The target is an Hpt domain-containing protein from Roseobacteraceae.

Target sequence: MIDWSHVRQLCLEVGAEDFDEVVELFFDEVADTISRIETLTDLSNLAEDMHFLKGSALSLGFSQMSQLCHEGEKAAEKGESDSVDIDAIIESYTLSKQEFLENYRLKLAA

Starting antibody Fv, with the heavy and light chains each numbered sequentially: VH: QVQLQESGPGLVKPSETLSLTCSVSGASVKLNIWIWIRQPAGKGLEWIGRFFLFMPPVYNPSLRSRVTMSVDTSKNQFSLKLTSVTAADTAVYYCARVKLSSSEGYGGDYWGQGTLVTVSS VL: DIQMTQSPATLSASVGDRVSITCRASQSVDIRLAWYQQKPGKAPKLLIYKASSLQSGVPSRFSGSGSGSEFTLTISSLQPDDFAIYYCQQSTVHTSTFGQGTKVEIK

Modelled complex:
Amino acid sequence: MIDWSHVRQLCLEVGAEDFDEVVELFFDEVADTISRIETLTDLSNLAEDMHFLKGSALSLGFSQMSQLCHEGEKAAEKGESDSVDIDAIIESYTLSKQEFLENYRLKLAA
Amino acid sequence: QVQLQESGPGLVKPSETLSLTCSVSGASVKLNIWIWIRQPAGKGLEWIGRFFLFMPPVYNPSLRSRVTMSVDTSKNQFSLKLTSVTAADTAVYYCARVKLSSSEGYGGDYWGQGTLVTVSS
Amino acid sequence: DIQMTQSPATLSASVGDRVSITCRASQSVDIRLAWYQQKPGKAPKLLIYKASSLQSGVPSRFSGSGSGSEFTLTISSLQPDDFAIYYCQQSTVHTSTFGQGTKVEIK
Repeated sequence: MIDWSHVRQLCLEVGAEDFDEVVELFFDEVADTISRIETLTDLSNLAEDMHFLKGSALSLGFSQMSQLCHEGEKAAEKGESDSVDIDAIIESYTLSKQEFLENYRLKLAA
Repeated sequence: QVQLQESGPGLVKPSETLSLTCSVSGASVKLNIWIWIRQPAGKGLEWIGRFFLFMPPVYNPSLRSRVTMSVDTSKNQFSLKLTSVTAADTAVYYCARVKLSSSEGYGGDYWGQGTLVTVSS
Repeated sequence: DIQMTQSPATLSASVGDRVSITCRASQSVDIRLAWYQQKPGKAPKLLIYKASSLQSGVPSRFSGSGSGSEFTLTISSLQPDDFAIYYCQQSTVHTSTFGQGTKVEIK
């Protein structure tokens, strides 16, 4: 679910002393978009939401979420926004966030 | 104390690229969200975009095709490029730090002094 | 696109007056609204964030109220230092827009 080698590379780029703060800011910034797509009734901006979530997921190594958002972005660009599986994206986010927050300090300590 | 200062050429020819840099002291560019705003003489404020190094940038839709924002962490600076400029791009350009995050809005709490960029033949 | 409309465009008032400026959004922006003061030749100064939260160092005579699509900046007792132009700003995840500004000038 999480590409830990990518997360380790991100940690090297950020610096270990700053990484916890960057992680906190990441989830704070993503949370608004997740909350909005949870209750979304107007799908006209969905491609932009999928693009943002895809890039954010890639940065944290959330490989499954990134793939789901990529598929959603493509569907929305084709005018098929109703076919985007928003619930699957939110579930992948929730599970990936939980796994990441529970494990990243241990995974990066080595 | 956080301080921001814009720098760049004051005069740019039409159809060329406007390039500005914001130098930051008292805060880390990689740990904050940054915005660019512009103001034509005697007119209101126009938001250009926001940037956080580790996430996709967000740009004003009316400018998105011409704007790029970037960061240089080694110099603690972030930058704006605006391509294919016209006289309509003449303005004072400000850089600012976002006070808050997604749930509270993206207001700017520290601003640079502003730099005038004139687009003229 | 979310449009922000301020009213009035110009407000003439005397020192000591209670003044209010309204900002109307074309769609709900929840509480993601900020107010700024700008004096000639200076950068904007943040007054209010999150619709009603007072920025550190801003006098308590400034207050903000509202949510959704209608917001008000109030100055309870206007001081000589308060003659300036005031802007509201909304932010969404897609874009941010400023109101066109309200000039508060001496009567």

All structures and binding outcomes described here come from computation, and none from experiment.

The first mutant is heavy Y106H, in CDR-H3, where the tyrosine packs against target E29 and forms a hydrogen bond with it. The Y106H form is predicted to grip the target about as tightly as the starting design, which remains the reference. Histidine keeps the hydrogen bond but not the packing. Elsewhere, heavy L100 comes to rest on target L25, while heavy M55 leaves target V30. A smaller polar ring appears to be an adequate partner for the glutamate.

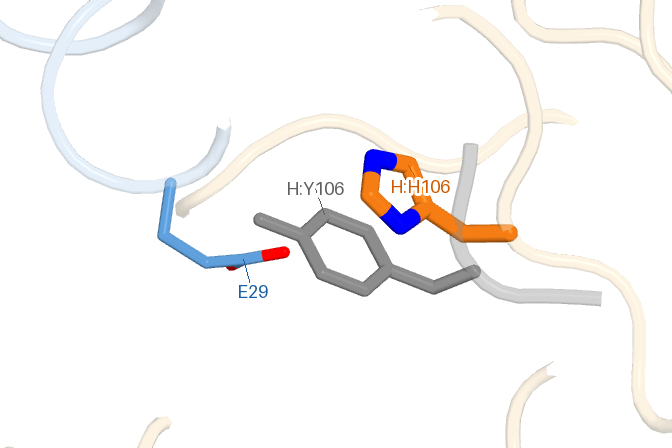
Heavy Y106H beside target E29, with the old binder laid onto the new pose, the old side chain in gray, the new one in orange and the target in blue. Throughout, dashed lines are the polar contacts of just the one model drawn; a bond that most other predictions lack is treated as absent in the text.

Heavy I33N replaces a CDR-H1 isoleucine that lies against target L25 and E29. The mutation compromises predicted affinity and is dropped. Asparagine forms a hydrogen bond with E29, but the packing at this position is lost and the pose shifts. Heavy L31 moves from target D18 to L25, heavy M55 and P56 lose target V30 and F52 respectively, and new contacts arise at heavy F52 and light V93. The hydrogen bond is probably a poor exchange for a nonpolar side chain that helps seat the binder on the helix.

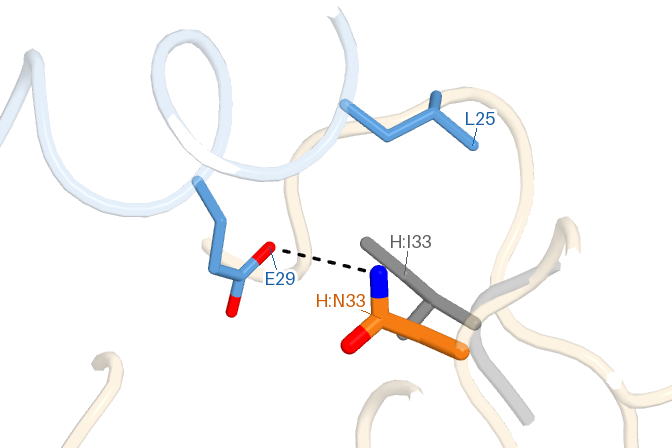
Heavy I33N with target L25 and E29.

Heavy I33V/S102T alters the same isoleucine together with a CDR-H3 serine that hydrogen-bonds to the backbone of target D28 and touches target D32. Carrying both mutations, the binder is essentially unchanged in modelled binding, and the reference stays. Valine preserves the packing on target L25 and E29. Threonine rests on D28 without either of the serine's interactions, and heavy M55 loses target V30. Although the two effects cannot be separated, the result suggests that a shorter branched side chain suffices at heavy position 33 if it remains nonpolar.

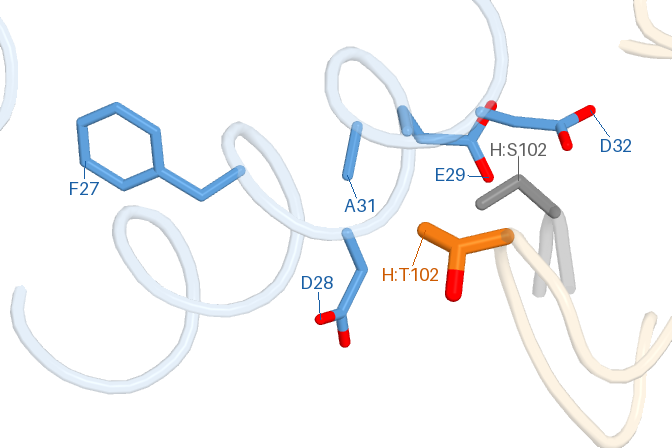
Heavy S102T near target F27, D28, E29, A31 and D32.

In CDR-L1, light R32N exchanges an arginine that forms a salt bridge with target D32. Predicted binding suffers, and the mutation is not retained. The asparagine makes no stable contact with the target. Being shorter and neutral, it presumably can neither reach the aspartate nor complement the negative charge of this stretch of helix.

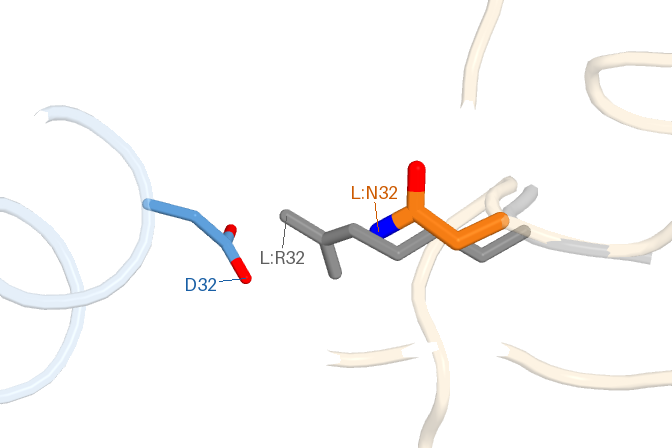
Light R32N and target D32.

Heavy F54Y adds a hydroxyl to a CDR-H2 ring that packs on target L10, V14 and V22, while its backbone hydrogen-bonds to target S59. Binding improves in the prediction, and this mutant becomes the reference. Tyrosine keeps all of these interactions and also reaches target F26. The hydroxyl has no evident hydrogen-bonding partner on the target, so the gain may come from a fuller fit of the ring against this hydrophobic patch.

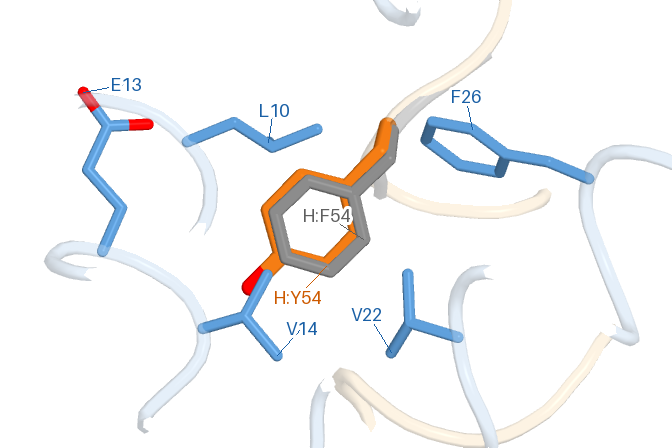
Heavy F54Y among target L10, E13, V14, V22 and F26.

The next mutant, heavy L31Y, changes the CDR-H1 leucine that rests on target D18. The L31Y form is expected to hold the target far less tightly than the reference and is discarded. The complex can no longer be modelled with confidence, so no contacts can be assigned to the tyrosine. One possibility is that a large, rigid ring does not fit where the leucine sits.

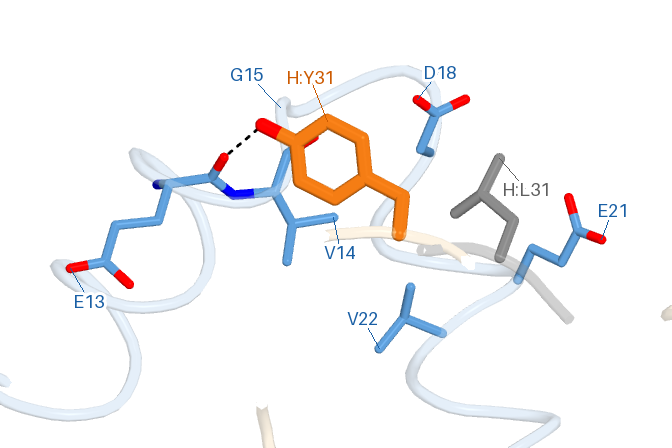
Heavy L31Y near target E13, V14, G15, D18, E21 and V22.

Heavy Y106R returns to the CDR-H3 tyrosine, which in the present reference simply packs on target E29. The mutation spares predicted affinity, leaving the reference in place. Arginine maintains the packing and adds a salt bridge to E29, with no net benefit. The cost of removing water from both charges may offset their attraction, and the similar results for tyrosine, histidine and arginine point to a permissive position.

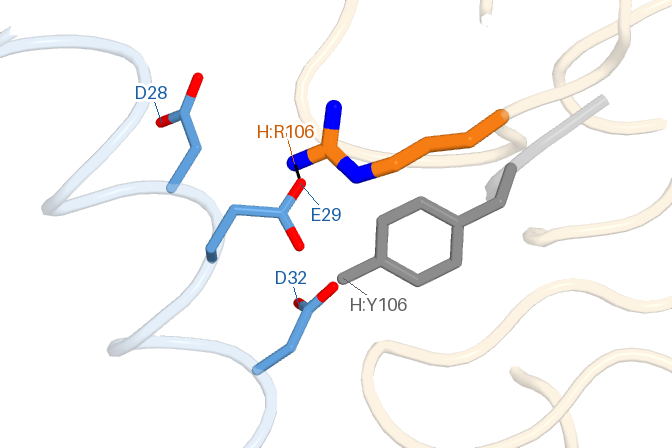
Heavy Y106R with target D28, E29 and D32.

Heavy S102G removes the side chain of a CDR-H3 serine that now has no consistent contact with the target. With glycine, the binder is comparable to the reference in computed binding, and the mutation is not adopted. The glycine only grazes target D28, neighbouring heavy S103 settles against that residue, and heavy Y106 loses its packing on target E29. The loop seems able to trade minor contacts at little cost.

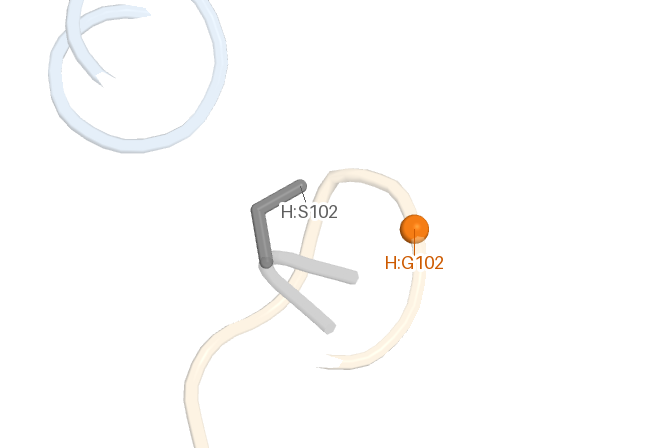
Heavy S102G, with the old binder laid onto the new pose and no target residue near enough to be drawn.

Heavy M55L/L100R combines mutations in two loops. The CDR-H2 methionine packs on target F26, E29 and F52, whereas the CDR-H3 leucine only brushes target L25. Predicted binding improves, and the double mutant is carried forward as the reference. Heavy L55 retains the methionine's contacts and adds target V30 and S56, while heavy R100 packs on L25 and forms a salt bridge with target D28. Both are chemically reasonable: a branched leucine may fill the hydrophobic site more snugly, and arginine offers an aliphatic stem to L25 and a positive tip to the acidic surface. Neither is tested alone, so the credit belongs to the pair.

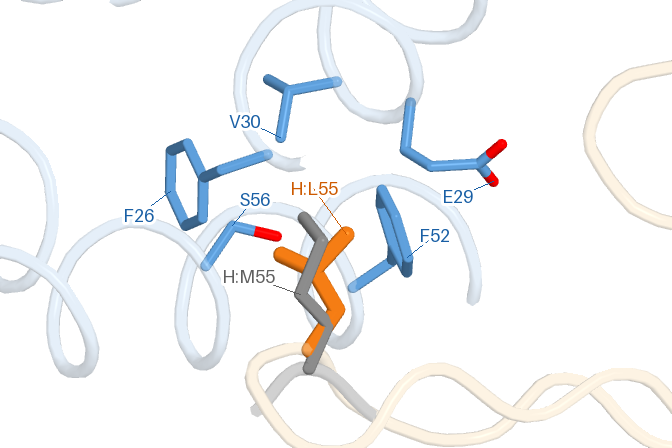
Heavy M55L among target F26, E29, V30, F52 and S56.

Heavy N32I concerns a CDR-H1 asparagine in marginal contact with target L25. Binding worsens in the model, and the mutation is set aside. Isoleucine finds no lasting contact with the target, and light V93 loses its packing on target R36. These small differences do not readily explain the result, although the asparagine may help to shape its loop.

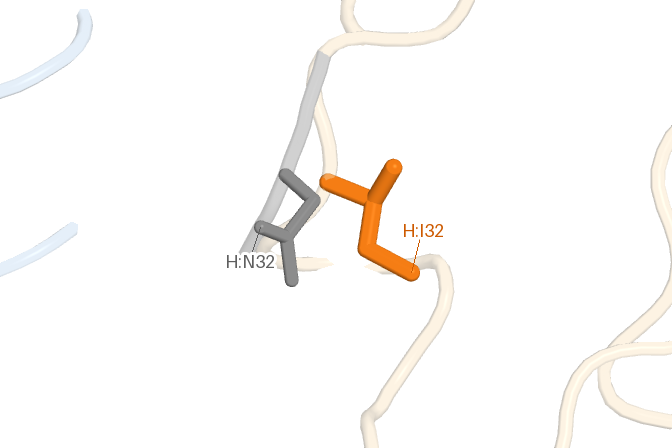
Heavy N32I, with no target residue close enough to appear.

With heavy S102I, the mutation falls on the CDR-H3 serine, which at this stage just skims target D28. The S102I form is predicted to bind less tightly, so the reference keeps its serine. Isoleucine does not engage the target, and the contacts offer little explanation. Since glycine and, in a double mutant, threonine are tolerated, a larger and wholly nonpolar side chain may be ill suited to this part of the loop.

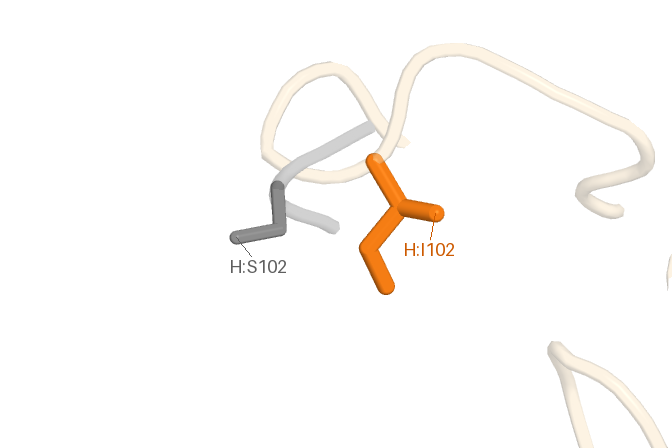
Heavy S102I, with no target residue within drawing range.

Light T92D places a negative charge in CDR-L3, at a threonine that has no steady contact with the target. The mutation boosts predicted affinity and joins the reference. The aspartate makes only glancing contact with target R36, and the salt bridge between light R32 and target D32 disappears. Attraction to R36 could contribute, but the contacts alone do not account for the gain. The lost salt bridge is evidently dispensable in this setting, despite the earlier result for light R32N.

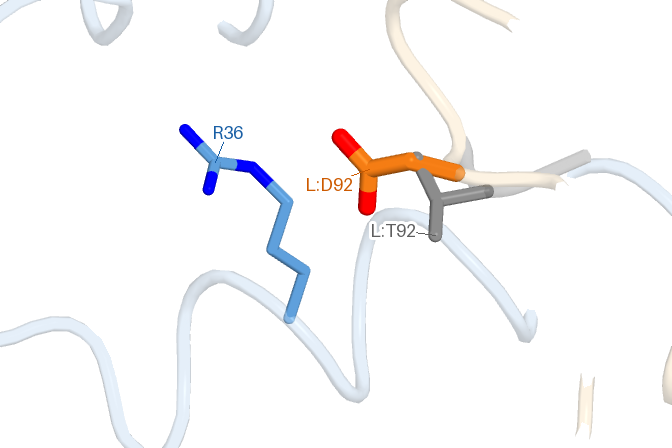
Light T92D beside target R36.

Heavy P57A substitutes a CDR-H2 proline that does not itself engage the target. Carrying alanine, the binder is about equal to the reference in predicted binding, and the proline is kept. Alanine also stays clear of the target, which suggests that the loop can present its contacting residues without the rigidity of a proline here.

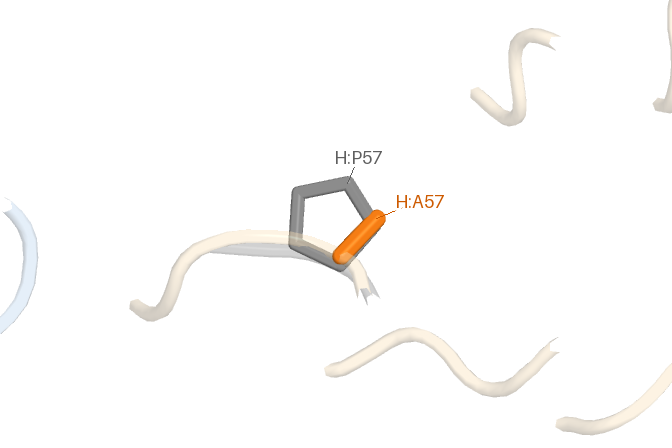
Heavy P57A, with no target residue near enough to be shown.

Heavy L31W/light H94E changes both chains. The CDR-H1 leucine now packs on target D18 and E21, and the CDR-L3 histidine hydrogen-bonds to target R36 and D49 while packing on target N45 and D49. Modelled binding suffers severely, and the reference is unchanged. No reliable pose is obtained for this mutant. Tryptophan may repeat the difficulty seen with tyrosine at heavy position 31, and glutamate would bring a negative charge close to target E48 and D49. Either or both could be responsible.

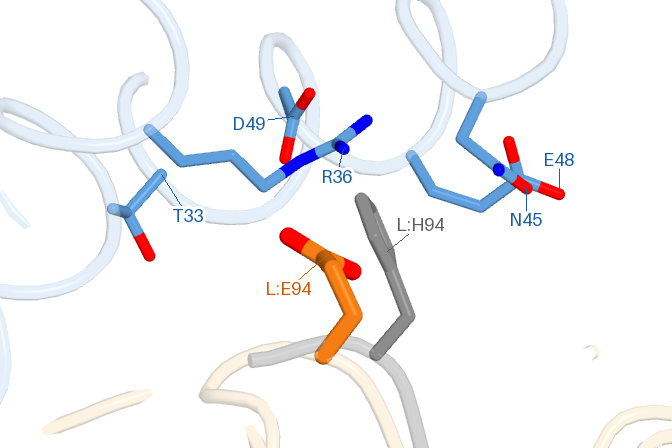
Light H94E, with the mutant laid onto the earlier design's pose, near target T33, R36, N45, E48 and D49.

Heavy I33N/light H94L pairs another replacement of that histidine with one at the CDR-H1 isoleucine, which currently packs on target E29. Binding is predicted to worsen, and neither mutation is kept. Asparagine again hydrogen-bonds to E29, while leucine packs on target E48, D49 and F52 but cannot make the histidine's hydrogen bonds. Because heavy I33N was unfavourable by itself in an earlier reference, it could explain the decline, and the effect of the leucine remains unresolved.

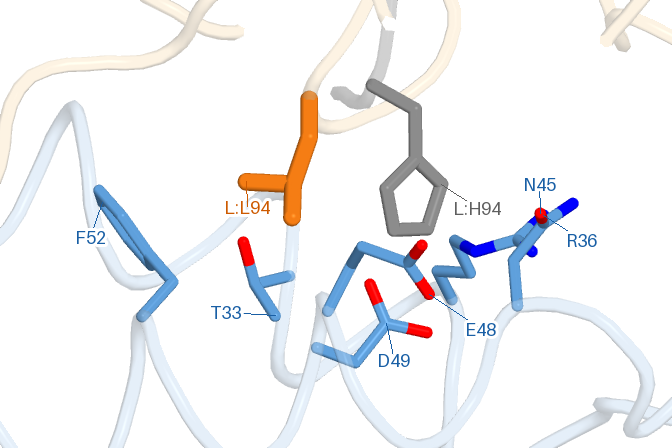
Light H94L among target T33, R36, N45, E48, D49 and F52.

Light I31K introduces a positive charge at a CDR-L1 isoleucine that makes no stable target contact. The I31K form is expected to grip the target much as the reference does and is not taken further. Lysine likewise finds no partner, and light V93 slips off target R36. Added positive charge seems to bring little, even against an acidic target, when it does not reach a carboxylate.

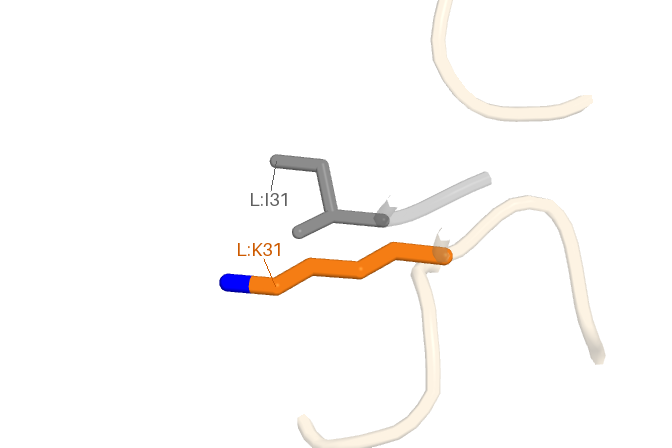
Light I31K, with no target residue close enough to be drawn.

Heavy S102T is now examined alone, in a reference whose CDR-H3 serine has no regular contact with the target. The mutation leaves predicted affinity about the same, and the reference stands. Threonine also remains out of contact. Taken with the glycine and isoleucine results, this suggests that the position accepts small or polar residues but adds little to recognition.

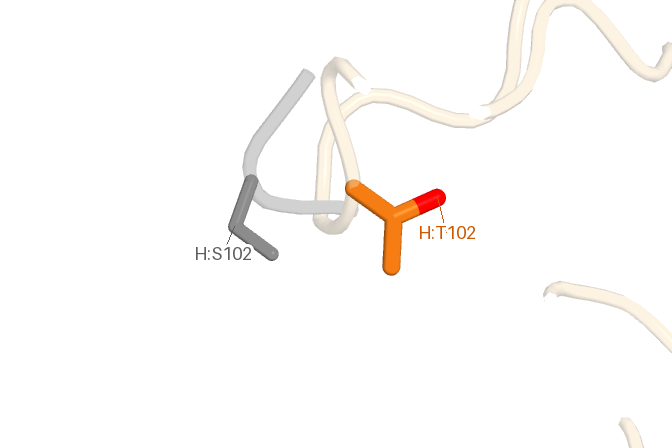
Heavy S102T, with the old binder laid onto the new pose and no target residue in drawing range.

Heavy L55E replaces the CDR-H2 leucine that packs on target F26, E29, V30, F52 and S56. With glutamate, the binder is greatly impaired in computed binding, and the leucine is retained. The new side chain still lies against F26, E29 and F52, but it loses V30 and S56 and brings its charge close to that of E29. Heavy L31 also loses target E21. Burial of a carboxylate between aromatic rings, compounded by repulsion, is the likely cause at a site that accommodates both methionine and leucine.

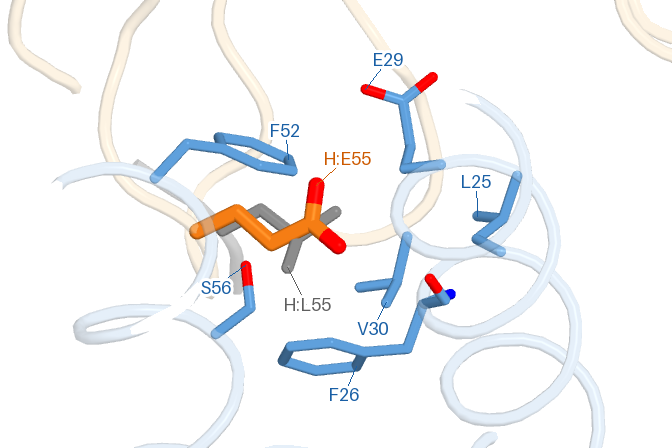
Heavy L55E among target L25, F26, E29, V30, F52 and S56.

The best design overall carries heavy F54Y/M55L/L100R and light T92D. It has a confidently modelled interface and is predicted to bind far better than the starting design.

Final sequence: VH: QVQLQESGPGLVKPSETLSLTCSVSGASVKLNIWIWIRQPAGKGLEWIGRFFLYLPPVYNPSLRSRVTMSVDTSKNQFSLKLTSVTAADTAVYYCARVKRSSSEGYGGDYWGQGTLVTVSS VL: DIQMTQSPATLSASVGDRVSITCRASQSVDIRLAWYQQKPGKAPKLLIYKASSLQSGVPSRFSGSGSGSEFTLTISSLQPDDFAIYYCQQSDVHTSTFGQGTKVEIK

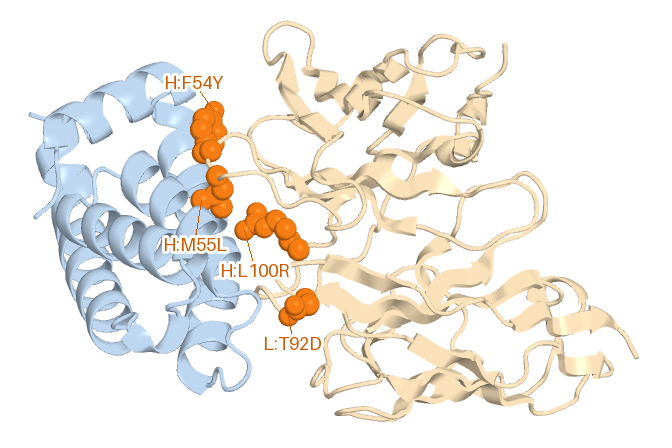
The final complex, with the target in pale blue, the binder in pale orange and the side chains that differ from the start as orange spheres.

Against this target, the predictions favour a hydrophobic centre supplied by CDR-H2. Heavy position 54 suits an aromatic ring, preferably tyrosine, on target L10, V14 and V22, with its backbone bonded to target S59. Heavy position 55 needs a nonpolar side chain such as leucine between target F26, V30 and F52. Heavy F52, P56 and V58 extend this packing, although they were never varied. In CDR-H1, the models favour leucine at heavy position 31, the original asparagine at 32, and isoleucine or probably valine at 33.

Around this centre, the favoured design meets the target's acidic residues with positive side chains that reach them. Heavy R100, introduced together with heavy L55, ultimately pairs with target E21, E24 and D28, while heavy K30, R50 and R64 pair with target D18, E29 and E48 respectively. On the light chain, the predictions favour aspartate at position 92 near target R36 and arginine over asparagine at 32, and light H94 keeps its hydrogen bonds to target R36 and D49. Heavy positions 57 and 106 and light position 31 tolerate the replacements tried. The predictions argue against a negative charge at heavy position 55, a bulky aromatic ring at heavy 31, asparagine at heavy 33, and isoleucine at heavy 32 or 102.